Sequence edits to a minibinder against a DUF192 domain-containing protein

The target was a DUF192 domain-containing protein from a Candidatus Woesearchaeota archaeon.

Target sequence: MIFNKRTGKILSQKEKFCYGLFSQLKGLMFSKRKNLVFIFDRERNVSLHNWFVFFPIDVLFLDKEKRIIEIKIGLRPFEFYFAKKKAKYLVELGEQKSGLCQIGDILKW

Starting binder sequence: QIFDPKYREDDFETITVTVNVKGKELTLKVKAAKKGLNPMVVLRYKRQSALVYQDENGNILYIGAFPDSDLGQIALKALEEVKKQQ

Modelled complex:
């Protein structure tokens, strides 16, 4: 369960945690709508593609304190995104509930 | 989903290139990795996106287009033209 510390609102009831490179490369490819959390070993640059992801997603970029530092709303199928800021965590919202949070909010799970 | 190289948005600049494909001249605005990085071009043509990247060994890698397709050839020629302008 992922929730917003400021508002108490739930962003995700059920999500998959992706700790390894292989799961992060696969991501939402050939999947139904669902939510993912990528756990990186350090803060890092992030390049994303949505090839073989068949629905738009919202993407939250979090620092090491789980603070939202960047949001991409509606990354469409067959698009690329290059993050502006390094992230420790990435939250891919296949369910697109990024409207329940804003830059600076801290997430808990 | 994640991919390499992990460039940031500010690693890119917009460059206008003119390329010739099947005898037709085509002018495109492309997102190009800045000088000093391994070359990469991201472009959109006829509502399709493609990425072409040249690694440190000189290999050409494509995402979003087959190398022998029109889009793949446009993207490769755009990469070559960007390398000349930088």
């Amino acid at each position: 369960m992922i929730f917003n510390k400021r508002t108490g609102k739930i962003l995700s009831q059920k999500e998959k945690f992706c700790y390894g490179l292989f799961s992060q490369l696969k991501g939402l490819m050939f999947s139904k709508r669902k939510n993912l959390v990528f756990i990186f070993d350090r803060e890092r640059n992030v390049s994303l593609h949505n090839w073989f992801v068949f629905f738009p997603i919202d993407v939250l970029f979090l620092d090491k304190e789980k603070r939202i530092i960047e949001i991409k709303i509606g990354l469409r199928p067959f698009e690329f995104y290059f993050a502006k800021k390094k992230a420790k965590y990435l939250v891919e919202l296949g369910e697109q509930k990024s409207g329940l949070c804003q830059i600076g909010d801290i997430l808990k799970w | 989903q994640i991919f390499d190289p992990k460039y940031r948005e500010d690693d890119f600049e917009t460059i206008t290139v003119t390329v010739n494909v099947k005898g037709k001249e085509l002018t495109l605005k492309v997102k190009a990795a800045k000088k000093g990085l391994n070359p990469m071009v991201v472009l959109r043509y006829k509502r399709q996106s493609a990425l072409v990247y040249q690694d440190e060994n000189g290999n050409i890698l494509y995402i979003g287009a087959f190398p022998d397709s029109d889009l793949g050839q446009i993207a490769l020629k755009a990469l070559e033209e960007v390398k000349k302008q930088q």

All structures and outcomes were computed rather than measured, with each edit judged by how a predictive model rated the interface.

Variant 1 introduced Leu61Asn and Ala65Met into the starting binder, which served as the initial reference. Neither original residue made consistent contact with the target. The variant scored level with the reference and was not kept. Asn61 stayed clear of the target and Met65 only grazed target Trp51, suggesting that neither position mattered much in this pose.

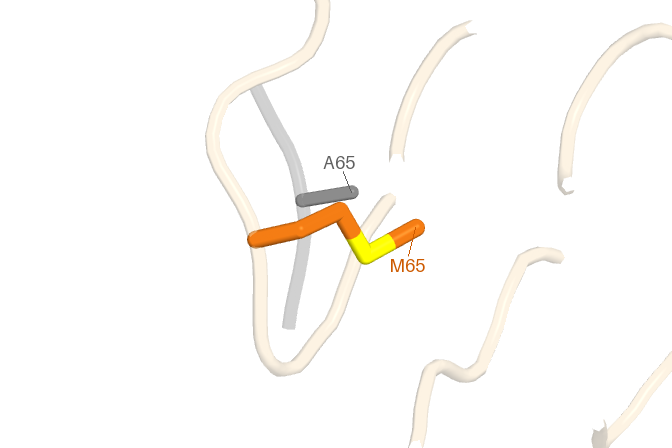
Ala65Met, with the old side chain in gray and the new one in orange; target residues, blue in other close-ups, are too distant to be drawn. Throughout, dashed lines are the polar contacts of just the one model drawn; only those that persist from model to model count as bonds in the text.

Variant 2 carried Ile2Val in the binder's N-terminal loop. Ile2 formed a backbone hydrogen bond with target Gln24 and lay against target Gln24, Leu25 and Phe38. The predicted effect was neutral, and the reference stood. Val2 preserved the hydrogen bond and exchanged target Leu25 for Phe40 and Leu48, apparently an even trade of hydrophobic contacts.

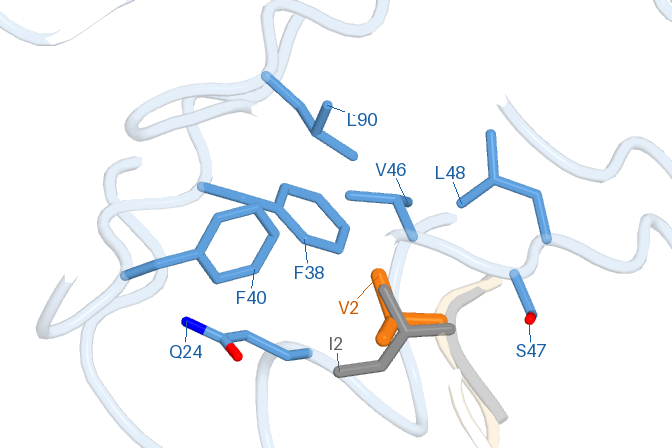
Ile2Val among target residues including Gln24, Phe38, Phe40 and Leu48.

Variant 3 combined the loop edits Tyr7Glu, Asp11Leu and Ala65Met. Of the original residues, only Tyr7 engaged the target steadily, through a backbone hydrogen bond to target Ser47. This combination came out behind in the prediction and was dropped. The binder could not be placed reliably, so no contacts were available to explain the loss.

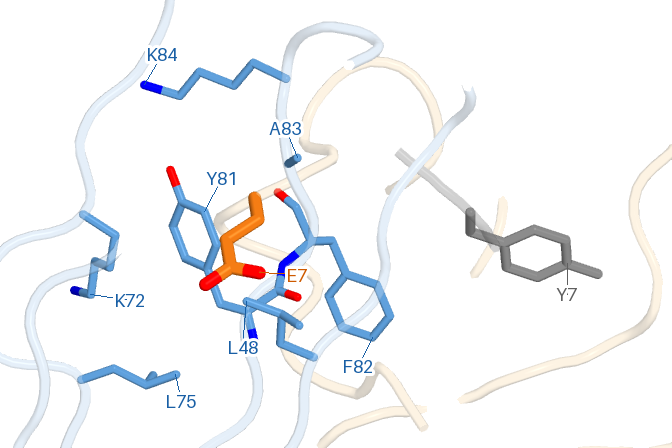
Tyr7Glu superimposed on the reference pose, near target Leu48, Lys72, Phe82 and Lys84.

Variant 4 contained Glu9Tyr and Phe12Trp. Binder Glu9 shared a backbone hydrogen bond with target Ala83 and touched target Lys84, while Phe12, in the binder's first strand, rested on target Phe82. The variant scored far below the reference and was discarded. Its pose was uncertain; the larger rings may have been hard to accommodate, but their effects were not separated.

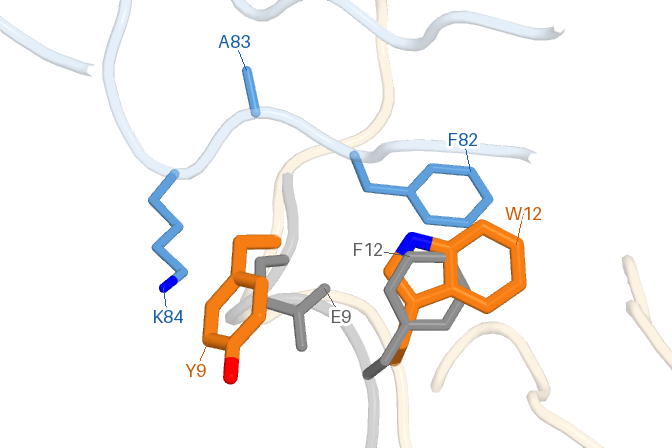
Glu9Tyr and Phe12Trp with target Phe82, Ala83 and Lys84.

Variant 5 altered the N-terminus with Gln1Val and Ile2Leu. Gln1 lay along target residues Lys26 to Met29 and hydrogen-bonded to target Leu28, His49 and Asn50, while Ile2 met target Gln24, Leu25 and Phe38. The predicted effect was negative, and neither edit was retained. No dependable pose emerged. Valine cannot form glutamine's side-chain hydrogen bonds, a plausible cost, although leucine's different branching could also have contributed.

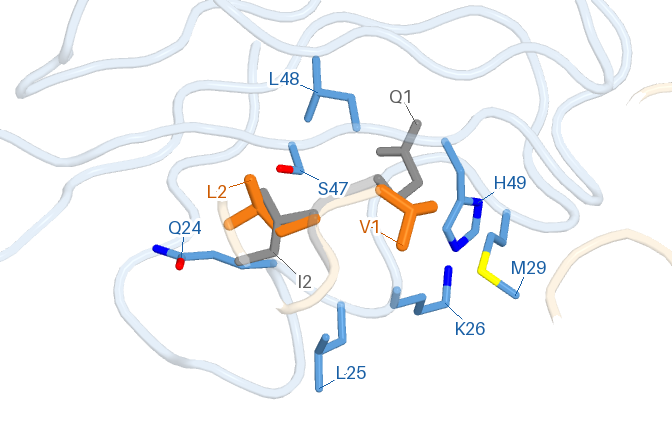
Gln1Val and Ile2Leu near target Gln24, Leu25, Lys26, Met29 and His49.

Variant 6 paired Ile2Val with Tyr7Glu, replacing the isoleucine beside target Phe38 and the tyrosine whose backbone bonded to target Ser47. It scored far above the starting design and became the reference. The binder shifted on the target, with Val2 against target Gln24, Phe38 and Phe40. Glu7 formed a salt bridge with target Arg42, touched Arg44 and hydrogen-bonded to Asn45 in the same target loop, while binder Asp4 now bonded to target Ser47.

An acidic side chain probably suited this arginine-bearing loop. However, Ile2Val alone had been neutral and Tyr7Glu had appeared in a losing combination, so the gain may have required both edits.

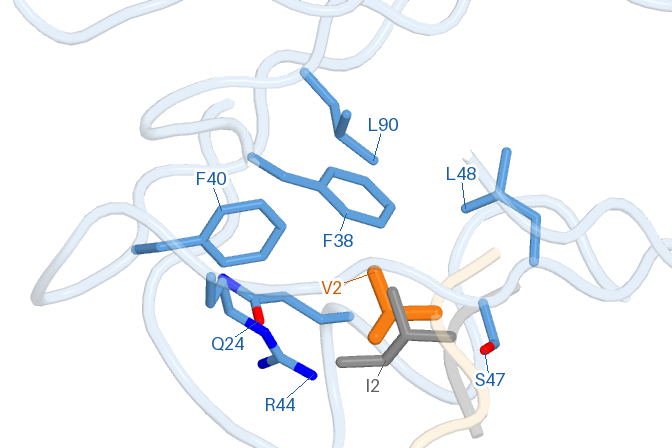
Ile2Val with nearby target residues including Gln24, Phe38, Phe40 and Arg44.

Variant 7 added Asp11Leu in the N-terminal loop and Tyr62Phe and Ile63Val in the fifth strand. Asp11 brushed target Leu21, Tyr62 skimmed target Met29, Trp51 and Phe52, and Ile63 sat against target Leu25, Met29, His49 and Trp51. The variant came out ahead in the prediction, and all three edits were carried forward. Leu11 settled onto target Leu21, Phe62 remained peripheral, and Val63 exchanged target Leu25 for Phe80. Replacing a charge beside a leucine with a nonpolar group may have helped, as may the fit of Val63, but no edit was tested alone.

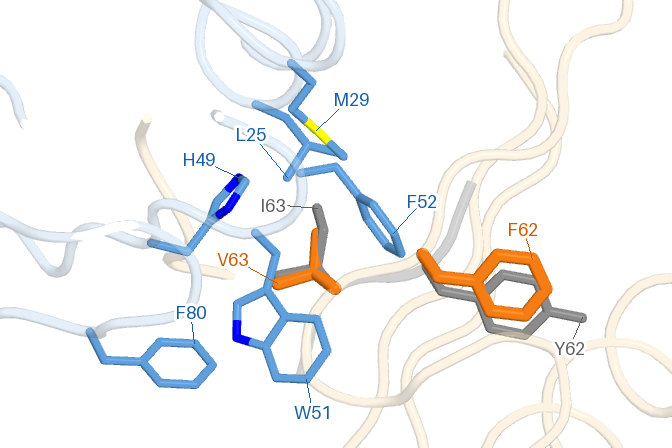
Ile63Val and Tyr62Phe with target Leu25, Met29, His49, Trp51, Phe52 and Phe80.

Variant 8 applied Leu61Asn and Ala65Met to the new reference. Binder Leu61 now lay against target Lys26 and Phe30, and Ala65 lightly touched target Trp51. The predicted effect was strongly negative, and the pair was rejected. No reliable pose was obtained. The same edits had been harmless in variant 1, probably because Leu61 had not yet joined the interface.

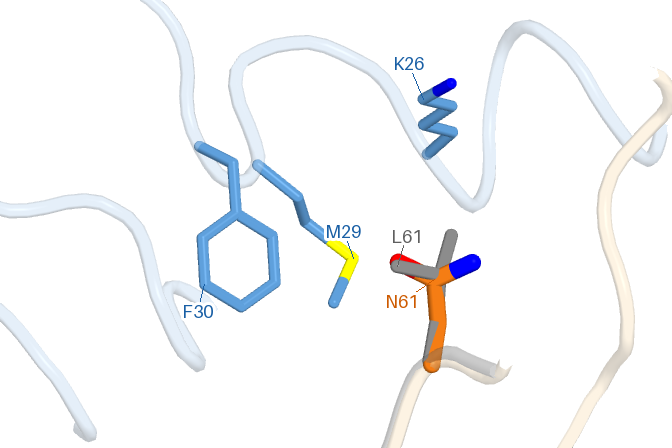
Leu61Asn superimposed on the reference pose, beside target Lys26, Met29 and Phe30.

Variant 9 comprised Glu7Gln, Asn38Phe and Val63Ile. Glu7 paired with target Arg42, the loop residue Asn38 touched target Phe22, and Val63 met target Met29, His49, Trp51 and Phe80. The variant scored below the reference and was set aside. Gln7 hydrogen-bonded to the backbone of target Asn45 but made no salt bridge, Phe38 stayed on target Phe22, and Ile63 traded target Phe80 back for Leu25. Binder Arg8 also lay close to target Arg44. Poorer charge matching was a plausible cause, although the other edits could have shared responsibility.

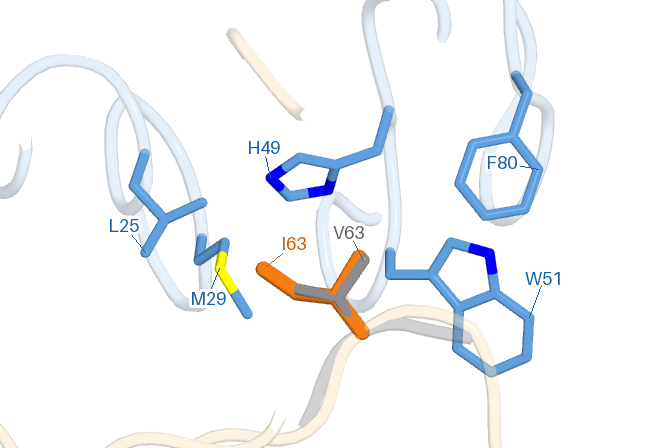
Val63Ile with target Leu25, Met29, His49, Trp51 and Phe80.

Variant 10 carried only Ala65Met, at the loop position bordering target Trp51. It came out even in the prediction and was not adopted. Met65 made just glancing contact with target Trp51 and Phe52, and binder Val63 lost touch with target Phe80. This tolerance pointed to Leu61Asn as the main liability in variant 8.

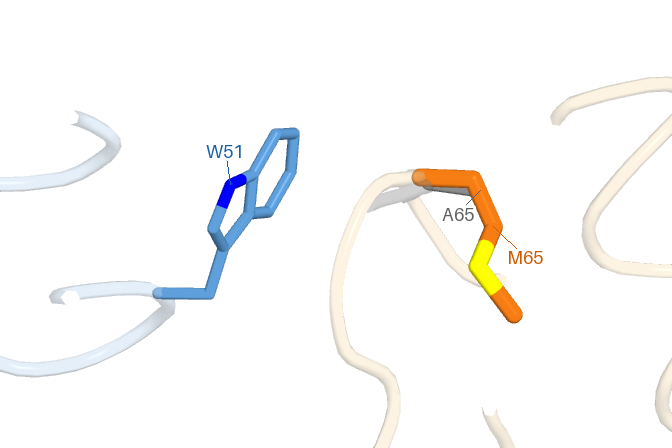
Ala65Met beside target Trp51.

Variant 11 carried only Leu61Asn, replacing the leucine that rested on target Lys26 and Phe30. The predicted effect was negative, so Leu61 stayed. Asn61 merely brushed target Met29 and Phe30. A polar amide was probably a poor substitute for leucine against an aromatic ring and the aliphatic part of a lysine.

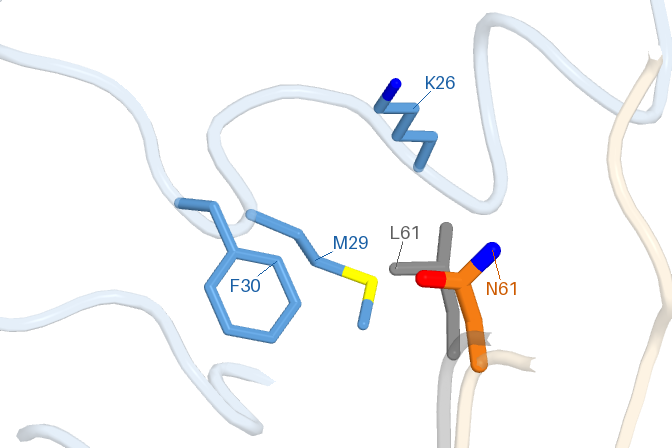
Leu61Asn with target Lys26, Met29 and Phe30.

Variant 12 introduced Leu51Phe in the fourth strand, where the leucine contacted target Leu25. It scored about the same as the reference, which was retained. Phe51 met the same target residue and gained no other partner, suggesting that either hydrophobic side chain could cover this spot.

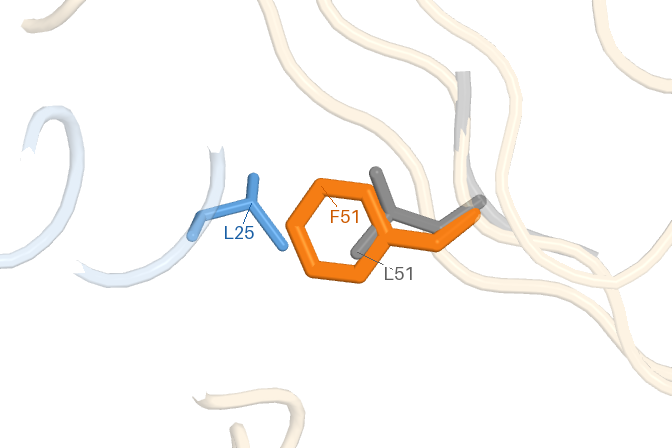
Leu51Phe beside target Leu25.

Variant 13 combined Met40Tyr, Leu61Phe and Ala65Trp. Met40, in the third strand, lay on target Phe22 and Leu25; Leu61 met target Lys26 and Phe30; and Ala65 bordered target Trp51. The variant came out far behind in the prediction and was discarded. Its placement was unresolved. The added aromatic bulk may have crowded the interface, but the loss could not be assigned to one edit.

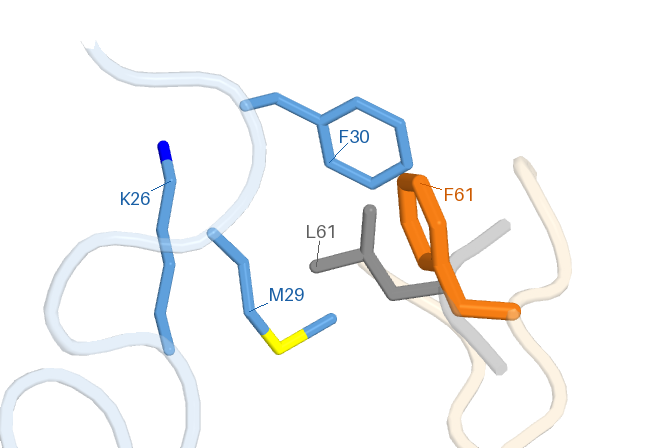
Leu61Phe with target Lys26, Met29 and Phe30.

Variant 14 made the single edit Leu61Ser, again at the leucine facing target Lys26 and Phe30. It scored far below the reference and was not kept. Ser61 had no persistent target contact, and the disturbance spread: binder Glu7 lost its salt bridge to target Arg42, and binder Tyr53 left target Phe22. Together with Leu61Asn, this suggested that nonpolar packing at position 61 helped hold the wider pose.

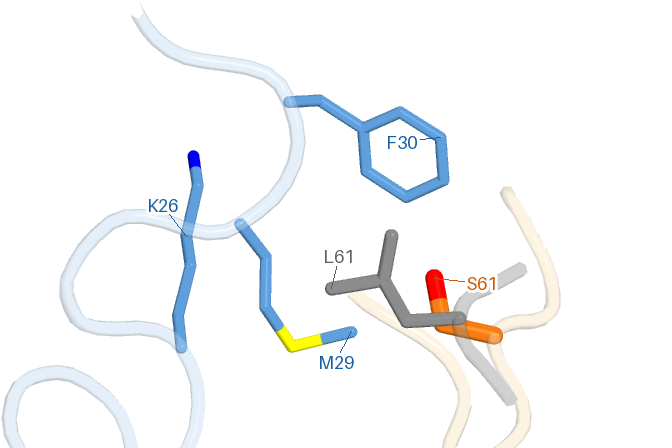
Leu61Ser with target Lys26, Met29 and Phe30.

Variant 15 carried Asp55Glu in the fourth strand, where the aspartate formed a salt bridge with target Lys26. The predicted effect was positive, and this variant became the reference. Glu55 preserved the salt bridge and also lay against the lysine. Its extra methylene probably supplied the reach to add packing while keeping the charges paired.

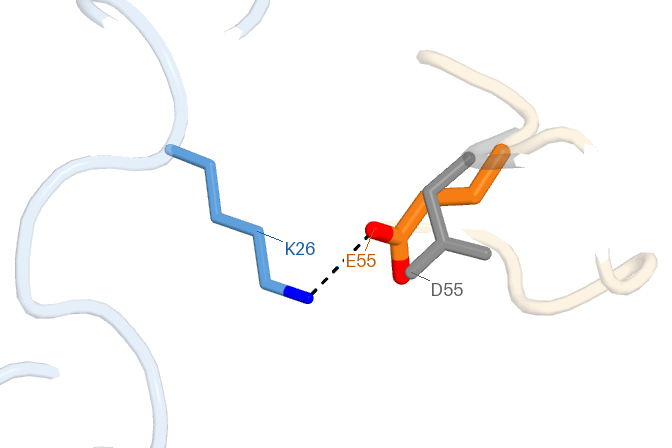
Asp55Glu beside target Lys26.

Variant 16 contained Val2Ile and Phe66Lys. Val2 sat among target Gln24, Phe38 and Phe40, and the loop residue Phe66 contacted target Trp51, Phe52 and Phe78. The prediction placed the variant far behind, leaving the reference unchanged. No trustworthy pose was found. Lysine would be expected to suit the aromatic patch poorly, but isoleucine might also have fitted the shifted pose less well than valine.

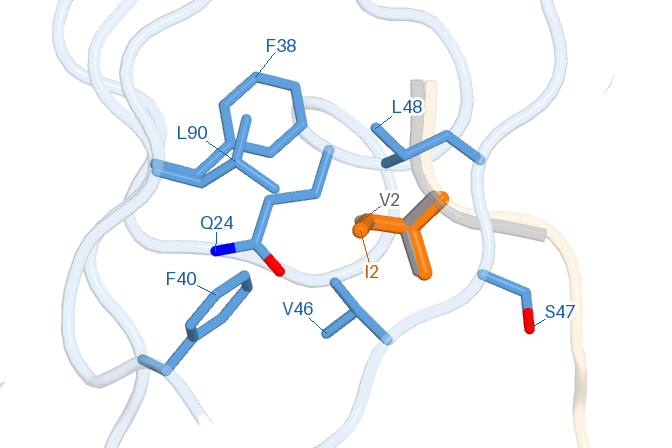
Val2Ile among target residues including Gln24, Phe38, Phe40 and Leu48.

Variant 17 paired Leu11Ile with Met40Tyr. Leu11 rested on target Leu21, and Met40 on target Phe22 and Leu25. The variant scored on a par with the reference and was not adopted. Both new residues kept those partners. Elsewhere, binder Pro5 reached target Leu21, while binder Leu37 left target Phe22 and Glu7 lost some contact with the target's arginine loop. Tyrosine thus appeared tolerable at position 40, making it a less likely sole cause of the loss in variant 13.

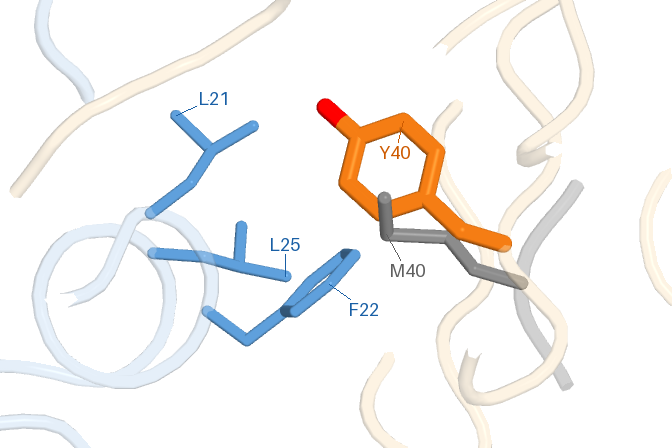
Met40Tyr with target Leu21, Phe22 and Leu25.

The best design overall was variant 15, which carried Ile2Val, Tyr7Glu, Asp11Leu, Asp55Glu, Tyr62Phe and Ile63Val. It scored far above the starting binder, and its interface was predicted with confidence.

Final binder sequence: QVFDPKEREDLFETITVTVNVKGKELTLKVKAAKKGLNPMVVLRYKRQSALVYQEENGNILFVGAFPDSDLGQIALKALEEVKKQQ

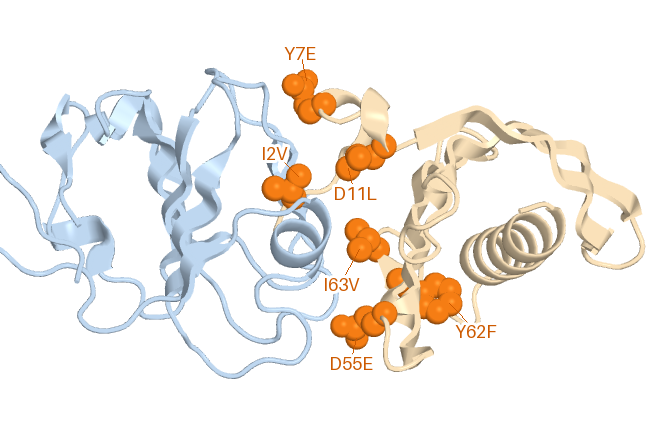
The final complex, with the target in pale blue, the binder in pale orange and the side chains that differ from the start as orange spheres.

The predictions favored a binder with a closely fitted N-terminus. Binder Gln1 hydrogen-bonded to target Leu28, His49, Asn50 and Glu92, while Val2 and Phe3 made backbone hydrogen bonds to target Gln24 and Ser47, respectively. Valine at position 2, against target Phe38 and Phe40, was favored in combination with glutamate at position 7, opposite target Arg42. Glutamate was also preferred to aspartate at binder position 55, facing target Lys26, the only gain obtained from a single edit.

Elsewhere, the predictions favored hydrophobic side chains. Binder Leu11 and Phe12 covered target Leu21, and binder Leu37, Met40, Leu51 and Tyr53 covered the patch formed by target Phe22 and Leu25. Binder Leu61 met target Lys26, Met29 and Phe30, while binder Val63 and Phe66 engaged the largely aromatic surface around target Trp51. Of these, Leu61 had the most direct support, and several others were never varied.

The predictions argued most clearly against a small polar residue at binder position 61. With less certainty, because the edits came in groups, they also disfavored replacing Gln1, neutralizing Glu7, putting a charge at position 66, or placing aromatic rings at both 61 and 65. Larger side chains at binder positions 40, 51 and 65 were sometimes tolerated but brought no predicted gain.